The target is a DUF6966 domain-containing protein from an unclassified Arthrobacter.

Target sequence: MEILSPAAEVSALNIQQPVEEIRDEILSAAAAVRAAARLENDEWRSGVAARIEELFAGVTEAGDLRERAADCLGLYGGMGSFSDVGTELMSDAVSKLRVPLVRARAFEAE

Starting binder sequence: DSLTIKYIAEIEGDVLKIKTENGTIKIYSDDDYPFDEEAEAKAGNVSSKAKRVGGNKWELDVKYKDPNLSKEEREDYLIANVILLALAAKQ

Backbone model:
């Protein structure tokens, strides 16, 4: 009568939605940038954070996750880039947003 | 003339969760959240104190200088202050 172990049942019931988990990490990290920008009156980064939130809010597909993450990572590589900041709070927020963006760009469907 | 709100923050893995009256705010990090027994942060219009009240729980006592902030503004200031608390603990 123990065809299915409790661990097997938990795994089946605990269906992971990795796309949505990474999306939610991105949304949370973007909210942190928005919060830092509000504190520092940084209208440009506030607008960038809001744009990122719009880009990821409805993402449920791996292809969309990868494509939108690749677009956002372009913000980190240019002159006067998004990541070129002087405060510890903003530097932390911007750096922590990069992490899930990198994971999203490299995401492979499981 | 100011507004003080108490929140409970709970750490679960790489996620700090803050229960508010309007829902749960999740703050993700690639590091542990290293709130010690107590921590403080102050920035502009908001200050906060954190005190451990359990193994993975902290009470956040957050003071907003402007009591008329919108829900969105309070959330932003809360998030920013929590990050500052974590940064202070890492130093």
């Amino acid at each position: 009568m123990e065809i299915l172990s409790p661990a097997a049942e938990v795994s089946a019931l605990n269906i992971q939605q990795p796309v949505e988990e990474i999306r939610d990490e991105i949304l949370s990290a973007a909210a942190a940038v928005r919060a830092a920008a509000r504190l520092e009156n940084d209208e440009w980064r506030s607008g960038v954070a809001a744009r990122i939130e719009e880009l990821f809010a409805g993402v449920t597909e791996a292809g969309d996750l990868r494509e939108r993450a690749a677009d956002c990572l372009g913000l980190y590589g240019g002159m006067g880039s998004f990541s070129d900041v002087g405060t510890e709070l903003m530097s932390d927020a911007v750096s922590k947003l990069r992490v899930p963006l990198v994971r999203a760009r490299a995401f492979e469907a499981e | 003339d100011s507004l003080t709100i108490k929140y409970i923050a709970e750490i679960e893995g790489d996620v700090l969760k803050i229960k508010t009256e309007n829902g749960t705010i999740k703050i993700y990090s690639d590091d542990d959240y290293p709130f010690d027994e107590e921590a403080e942060a102050k920035a502009g219009n908001v200050s906060s104190k954190a005190k451990r009240v359990g193994g993975n729980k902290w009470e956040l006592d957050v003071k907003y200088k402007d009591p008329n902030l919108s829900k969105e503004e309070r959330e932003d200031y809360l998030i920013a202050n929590v990050i500052l608390l974590a940064l202070a603990a890492k130093q």

Every structure and outcome here comes from computational prediction, and none has been measured in an assay.

The first step is Leu87Ile, in the binder's helix, and with it the modelled complex appears more stable than with the starting design. Both side chains rest against target Glu88 and Asp92. The β-branched isomer may fit that surface more snugly, though the contacts show no difference. This variant becomes the reference, the design on which further mutations are made.

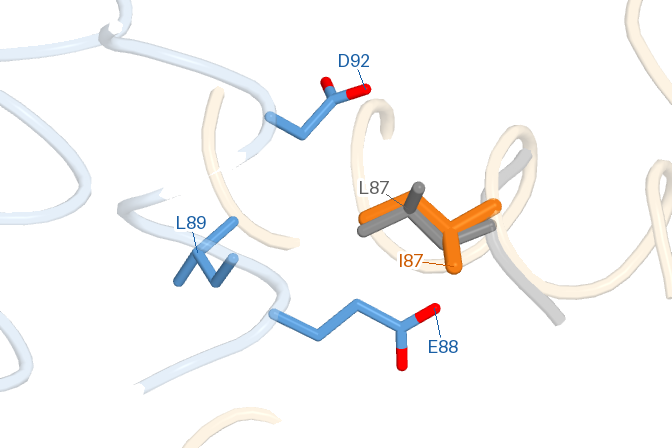
Leu87Ile beside target Glu88, Leu89 and Asp92, with the old side chain gray, the new one orange and target residues blue. These views use one predicted model apiece and draw its polar contacts as dashes; the text counts only contacts that most of the models share.

With Leu84Phe, one turn back along the helix, binding is expected to fall far below that of the reference. Leu84 packs against target Leu89, whereas the phenylalanine variant cannot be placed on the target with confidence. The rigid ring is probably too bulky here, so the leucine stays.

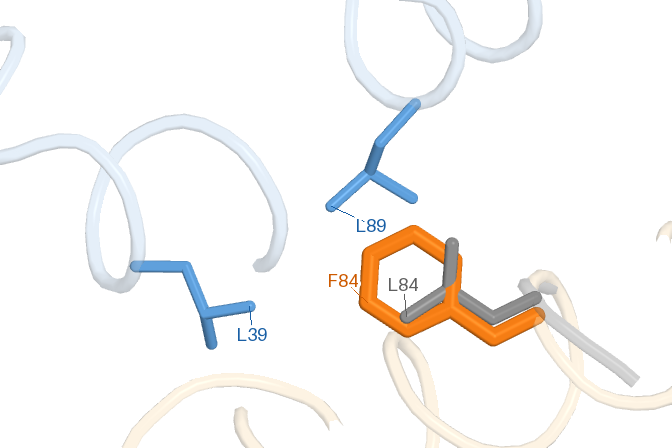
Leu84Phe, laid onto the earlier design's pose, near target Leu39 and Leu89.

The Tyr28Phe variant is predicted to associate less readily than the reference. On the binder's third strand, either ring lies against target Asp24, Glu25 and Ser28. The hydroxyl may suit such polar surroundings, although no specific hydrogen bond accounts for the difference.

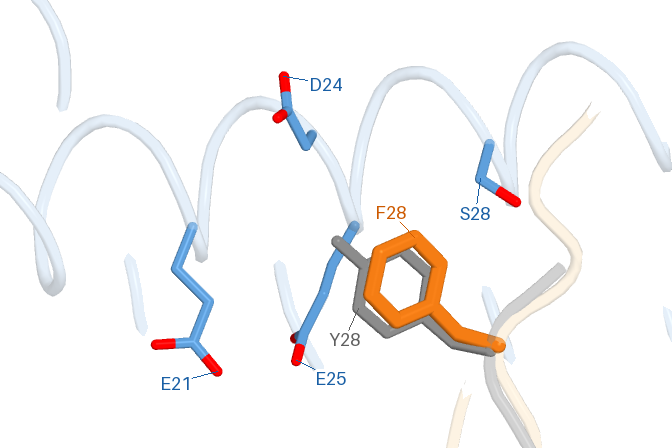
Tyr28Phe with target Glu21, Asp24, Glu25 and Ser28.

Carrying Ile27Val, next door on that strand, the complex appears less stable in the model. Both residues only graze target Ser28, but the distant hydrogen bond from binder Gln91 to target Glu88 disappears. Removing a methyl group may alter how the binder packs internally and presents its helix.

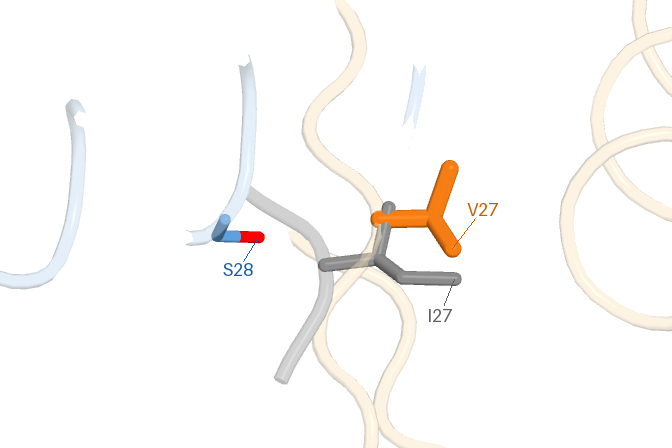
Ile27Val near target Ser28.

Glu73Leu, early in the helix, is expected to weaken binding. Leucine still leans on target Arg38 but cannot form the salt bridge that glutamate made. Binder Glu72 takes up a bridge to the same arginine, apparently without making good the loss.

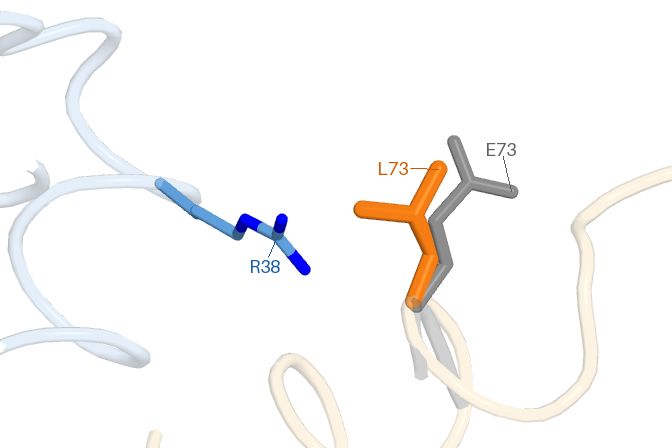
Glu73Leu beside target Arg38.

The Asn81Leu variant is predicted to associate more readily, and it becomes the reference. Neither residue makes a lasting contact with the target, so the effect is presumably indirect. Leucine favors helices more than asparagine does, and it could steady the segment that carries binder Ala80 and Leu84.

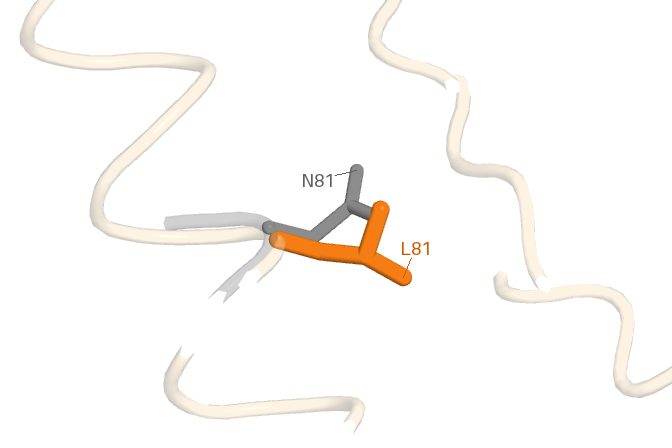
Asn81Leu, with no target residue close enough to draw.

With Asp30Glu, in the loop after the third strand, the computed complex is much less stable than the reference. The charge is unchanged and neither residue steadily touches the target, so the contacts offer no explanation. The shorter aspartate may be needed to shape the loop.

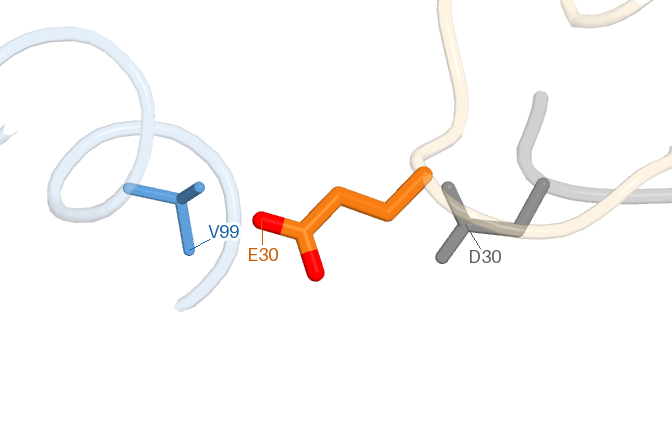
Asp30Glu with target Val99.

Tyr77Ala is expected to reduce binding sharply. The tyrosine extends from the helix to cover target Arg38 and Leu39, and once it is cut back to a methyl group, no reliable binding pose emerges. That suggests the ring's broad surface is an important anchor.

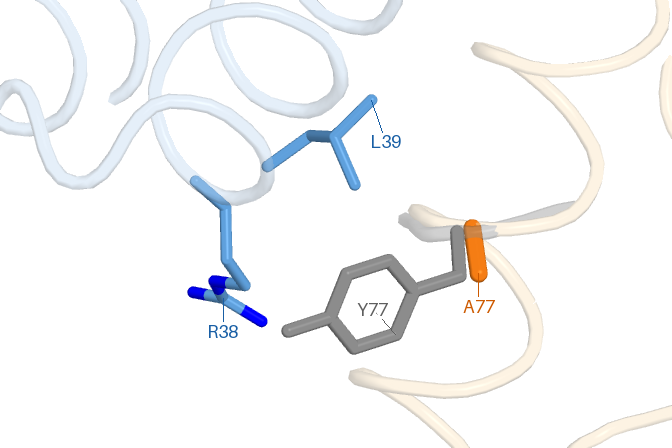
Tyr77Ala with target Arg38 and Leu39.

The Lys26Leu variant is predicted to associate far less readily. This third-strand position hydrogen-bonds to target Ser28 through its backbone, and the bond survives, leaving the drop unexplained. Lysine's positive charge may be useful near an acidic target, or may matter to the binder itself.

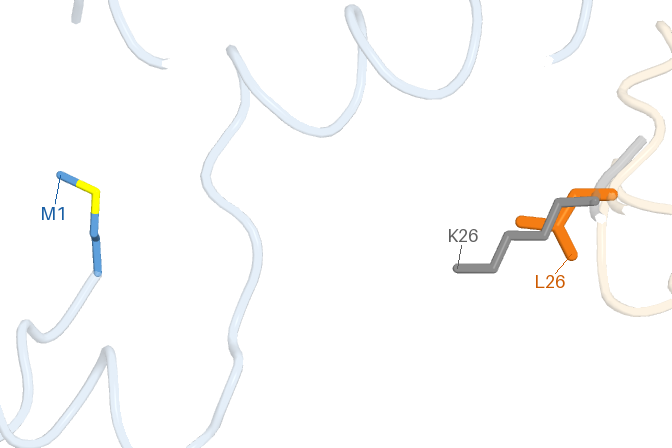
Lys26Leu with target Met1.

Carrying Leu84Thr, the modelled complex appears much less stable. Threonine scarcely reaches target Leu89, and binder Ile79 shifts from target Ala32 to Ala31, hinting that the helix sits differently. Taken with the phenylalanine result, this suggests that position 84 needs a nonpolar side chain of about leucine's size and shape.

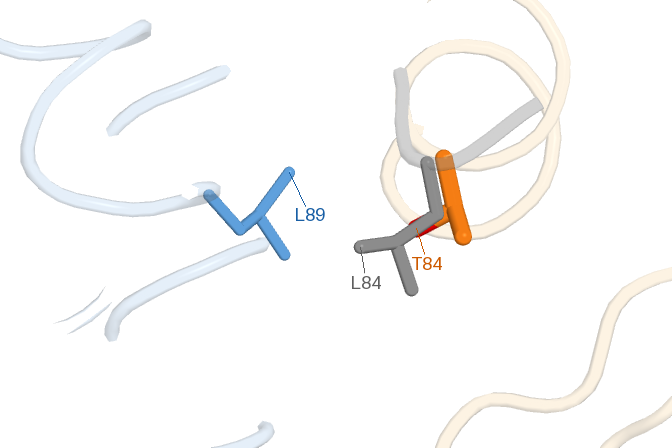
Leu84Thr beside target Leu89.

The next step combines Ala43Tyr, on the fourth strand, with Ala86Arg, in the helix, and binding is expected to increase. Alanine 43 touched only target Leu39, while the tyrosine spans Leu39 and Leu89 and hydrogen-bonds to Glu40. Position 86 had no steady contact, but arginine forms a salt bridge with target Asp92 and packs against Lys96, despite their like charges.

The rest of the helix adjusts too. Binder Asp76, Ala80 and Ile83 gain contacts with target Leu39, Leu89 and Asp92, respectively, while Glu73 lets go of target Arg38 and Asp76 no longer packs against Arg34. Both mutations make chemical sense, but neither is tested alone, so the credit cannot be divided. The pair enters the reference.

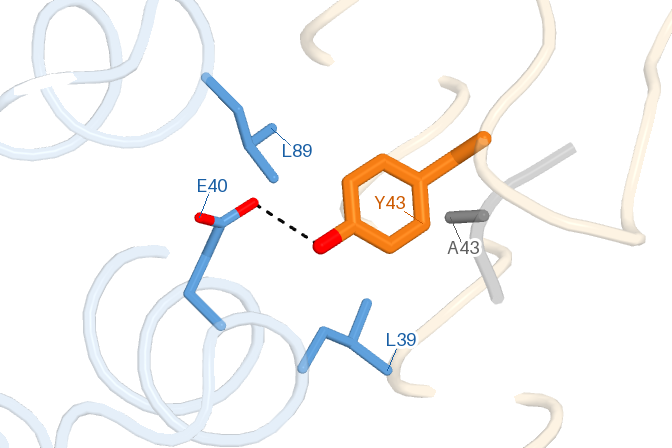
Ala43Tyr with target Leu39, Glu40 and Leu89.

The Ala80Gly variant is predicted to associate much less readily than this new reference. The alanine methyl sits against target Leu89, whereas glycine merely brushes Ala35, Leu39 and Leu89. Binder Tyr43 loses its hydrogen bond, and Asp76 its packing on target Leu39. Salt bridges return from binder Glu73 to target Arg38 and from Asp76 to target Arg34, but they seem a poor exchange for a likely cavity and a more flexible helix.

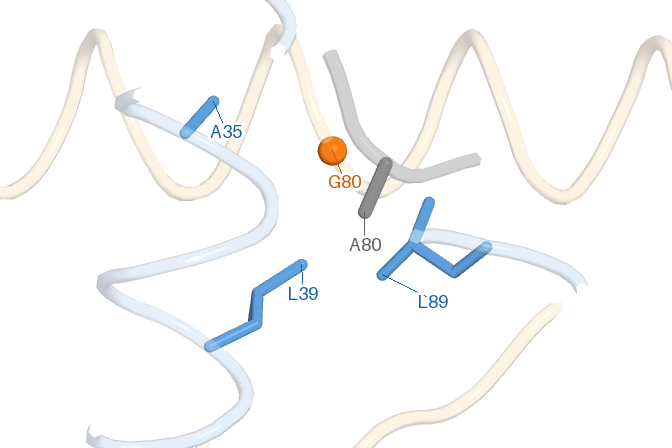
Ala80Gly among target Ala35, Leu39 and Leu89.

With Ile83Asp, the complex is computed to be far less stable. Isoleucine packs from the helix against target Leu89 and Asp92, and the aspartate variant has no convincing pose. Burying a carboxylate beside a leucine and another acid would be costly, which is the likely cause.

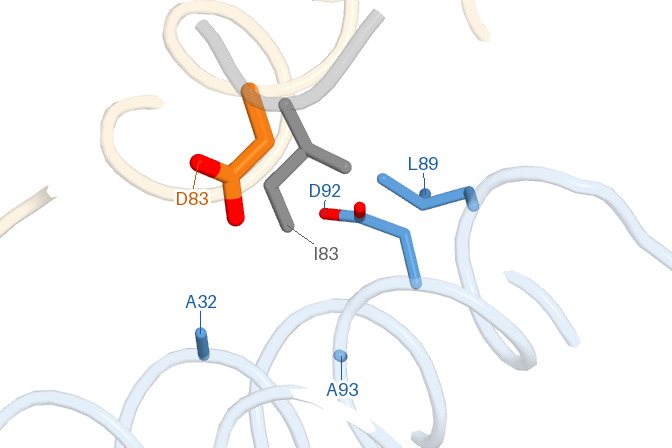
Ile83Asp with target Ala32, Leu89, Asp92 and Ala93.

When Tyr28Phe is paired with Asp76Thr, binding is expected to decrease. The phenylalanine keeps target Glu25 and Ser28, adds Ala29, Lys96, Val99 and Pro100, and makes a backbone hydrogen bond to Ser28. Binder Tyr43 also gains a bond to the backbone of target Leu39. In the helix, Thr76 still packs against target Ala35 and Leu39 but gives up the salt bridge to Arg38. Either mutation could be responsible, since Tyr28Phe was already unfavorable alone, and the wider contact does not rescue the pair.

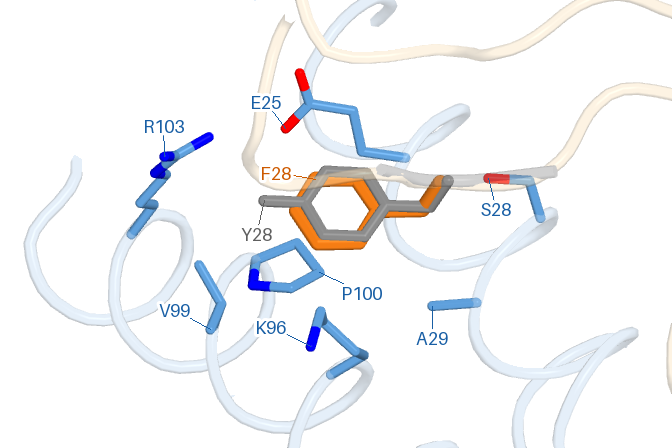
Tyr28Phe with target Glu25, Ser28, Ala29, Lys96, Val99, Pro100 and Arg103.

The variant with Asp76Asn and Tyr77Ser is predicted to associate far less readily, and its position on the target is uncertain. It removes both the charge that pairs with target Arg38 and the ring that covers target Leu39. Losing the ring might suffice, given the earlier alanine result, but this step cannot separate the two.

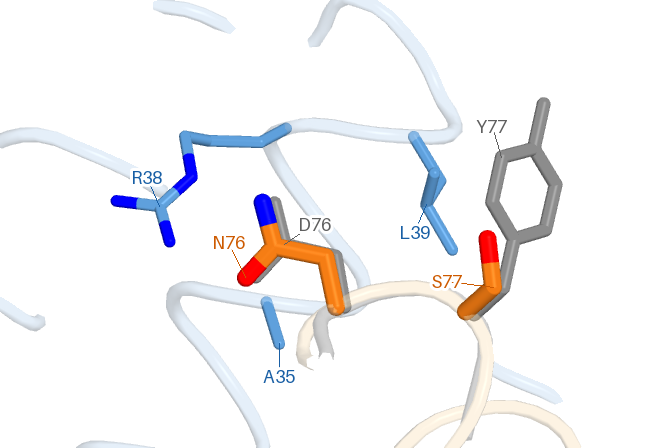
Asp76Asn and Tyr77Ser, laid onto the earlier design's pose, with target Ala35, Arg38 and Leu39.

Carrying Asp76Gly alone, the complex appears much less stable in the prediction, again without a trustworthy pose. Glycine can supply neither the salt bridge to target Arg38 nor the side-chain packing on Ala35 and Leu39. It may also loosen the helix, so the loss need not reflect charge alone.

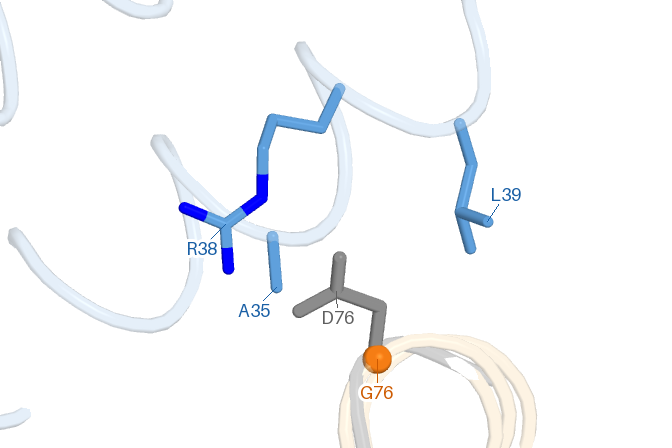
Asp76Gly, laid onto the earlier design's pose, with target Ala35, Arg38 and Leu39.

Ile87Phe is expected to lower binding substantially. The ring touches target Glu88 and Asp92, as isoleucine does, but neighboring binder Arg86 loses its salt bridge to Asp92. The extra bulk may disturb that pairing. Of the three residues seen at position 87, the compact, β-branched one fares best.

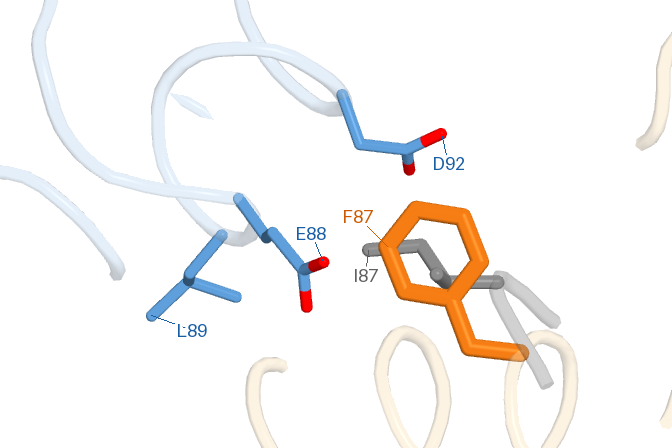
Ile87Phe beside target Glu88, Leu89 and Asp92.

The Ile83Met variant is predicted to associate less readily. Methionine keeps target Leu89 but trades Asp92 for Ala32 and Ala93. Two polar links are also lost, from binder Tyr43 to target Glu40 and from binder Arg86 to target Asp92. A nonpolar replacement does less harm than aspartate did, but the longer chain seems to unsettle the surrounding fit.

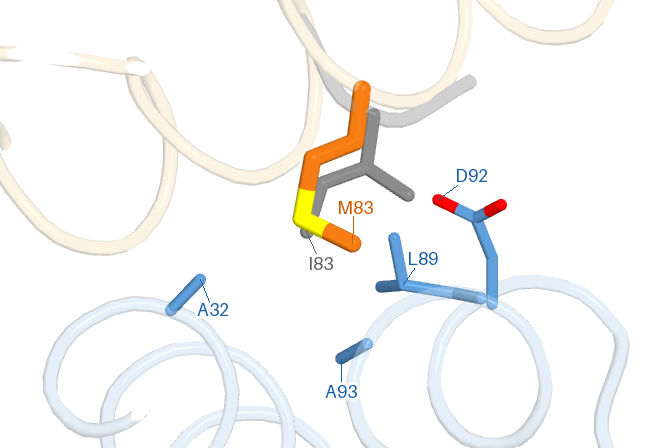
Ile83Met among target Ala32, Leu89, Asp92 and Ala93.

With Tyr77Met and Ile79Leu together, the modelled complex is far less stable and has no well-defined pose. In the reference, these helix residues pack against target Leu39 and against target Ala32 and Ala35, respectively. Both replacements are hydrophobic, which suggests that shape matters as well, though the effect cannot be assigned to either one.

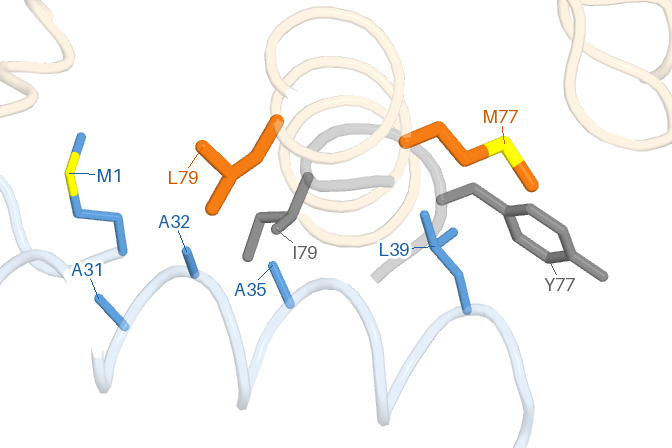
Tyr77Met and Ile79Leu, laid onto the earlier design's pose, with target Met1, Ala31, Ala32, Ala35 and Leu39.

The best design overall is therefore the reference carrying Leu87Ile, Asn81Leu, Ala43Tyr and Ala86Arg. It is predicted to bind far better than the starting design, with a confidently modelled interface.

Final binder sequence: DSLTIKYIAEIEGDVLKIKTENGTIKIYSDDDYPFDEEAEAKYGNVSSKAKRVGGNKWELDVKYKDPNLSKEEREDYLIALVILLRIAAKQ

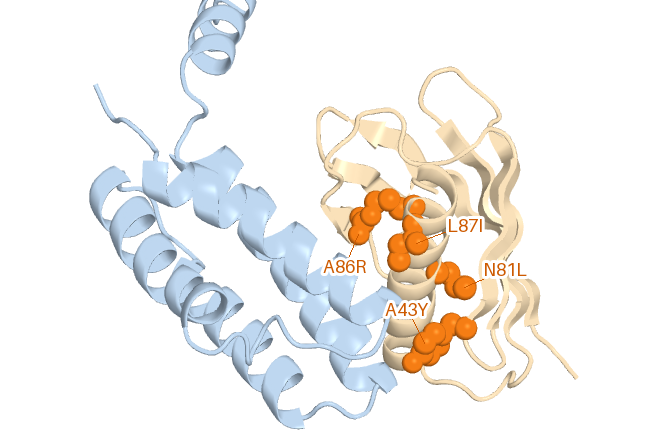
The whole final complex, with the target pale blue, the binder pale orange and the side chains that differ from the start as orange spheres.

For this target, the predictions favor a binder helix fitted closely to the nonpolar patch of target Ala32, Ala35, Leu39 and Leu89. On the binder, that means an aromatic Tyr77, a small Ala80, and aliphatic Ile83, Leu84 and Ile87, the last lying against target Glu88 and Asp92. Ile79 covers the two target alanines, although it is never varied alone. Away from the contact surface, leucine is preferred to asparagine at position 81.

Around this core, the models favor polar partners for the target's charged residues. Binder Asp76 pairs with target Arg38, Arg86 with target Asp92, and Gln91 with target Glu88, while Tyr43 covers both target leucines and reaches Glu40. The evidence for Tyr43 and Arg86 applies to them as a pair. Tyr28 is best left against target Glu25 and Ser28, and binder Lys26, Ile27, Asp30 and Glu73 are worth keeping despite little or no side-chain contact in the final complex.

The predictions argue against glycine at binder positions 76 and 80, a charge at 83, smaller residues at 77 and 84, and aromatic bulk at 84 or 87. Extra contacts alone do not make a better design here, and the favored side chains are those that fit the patch while leaving the nearby polar links intact.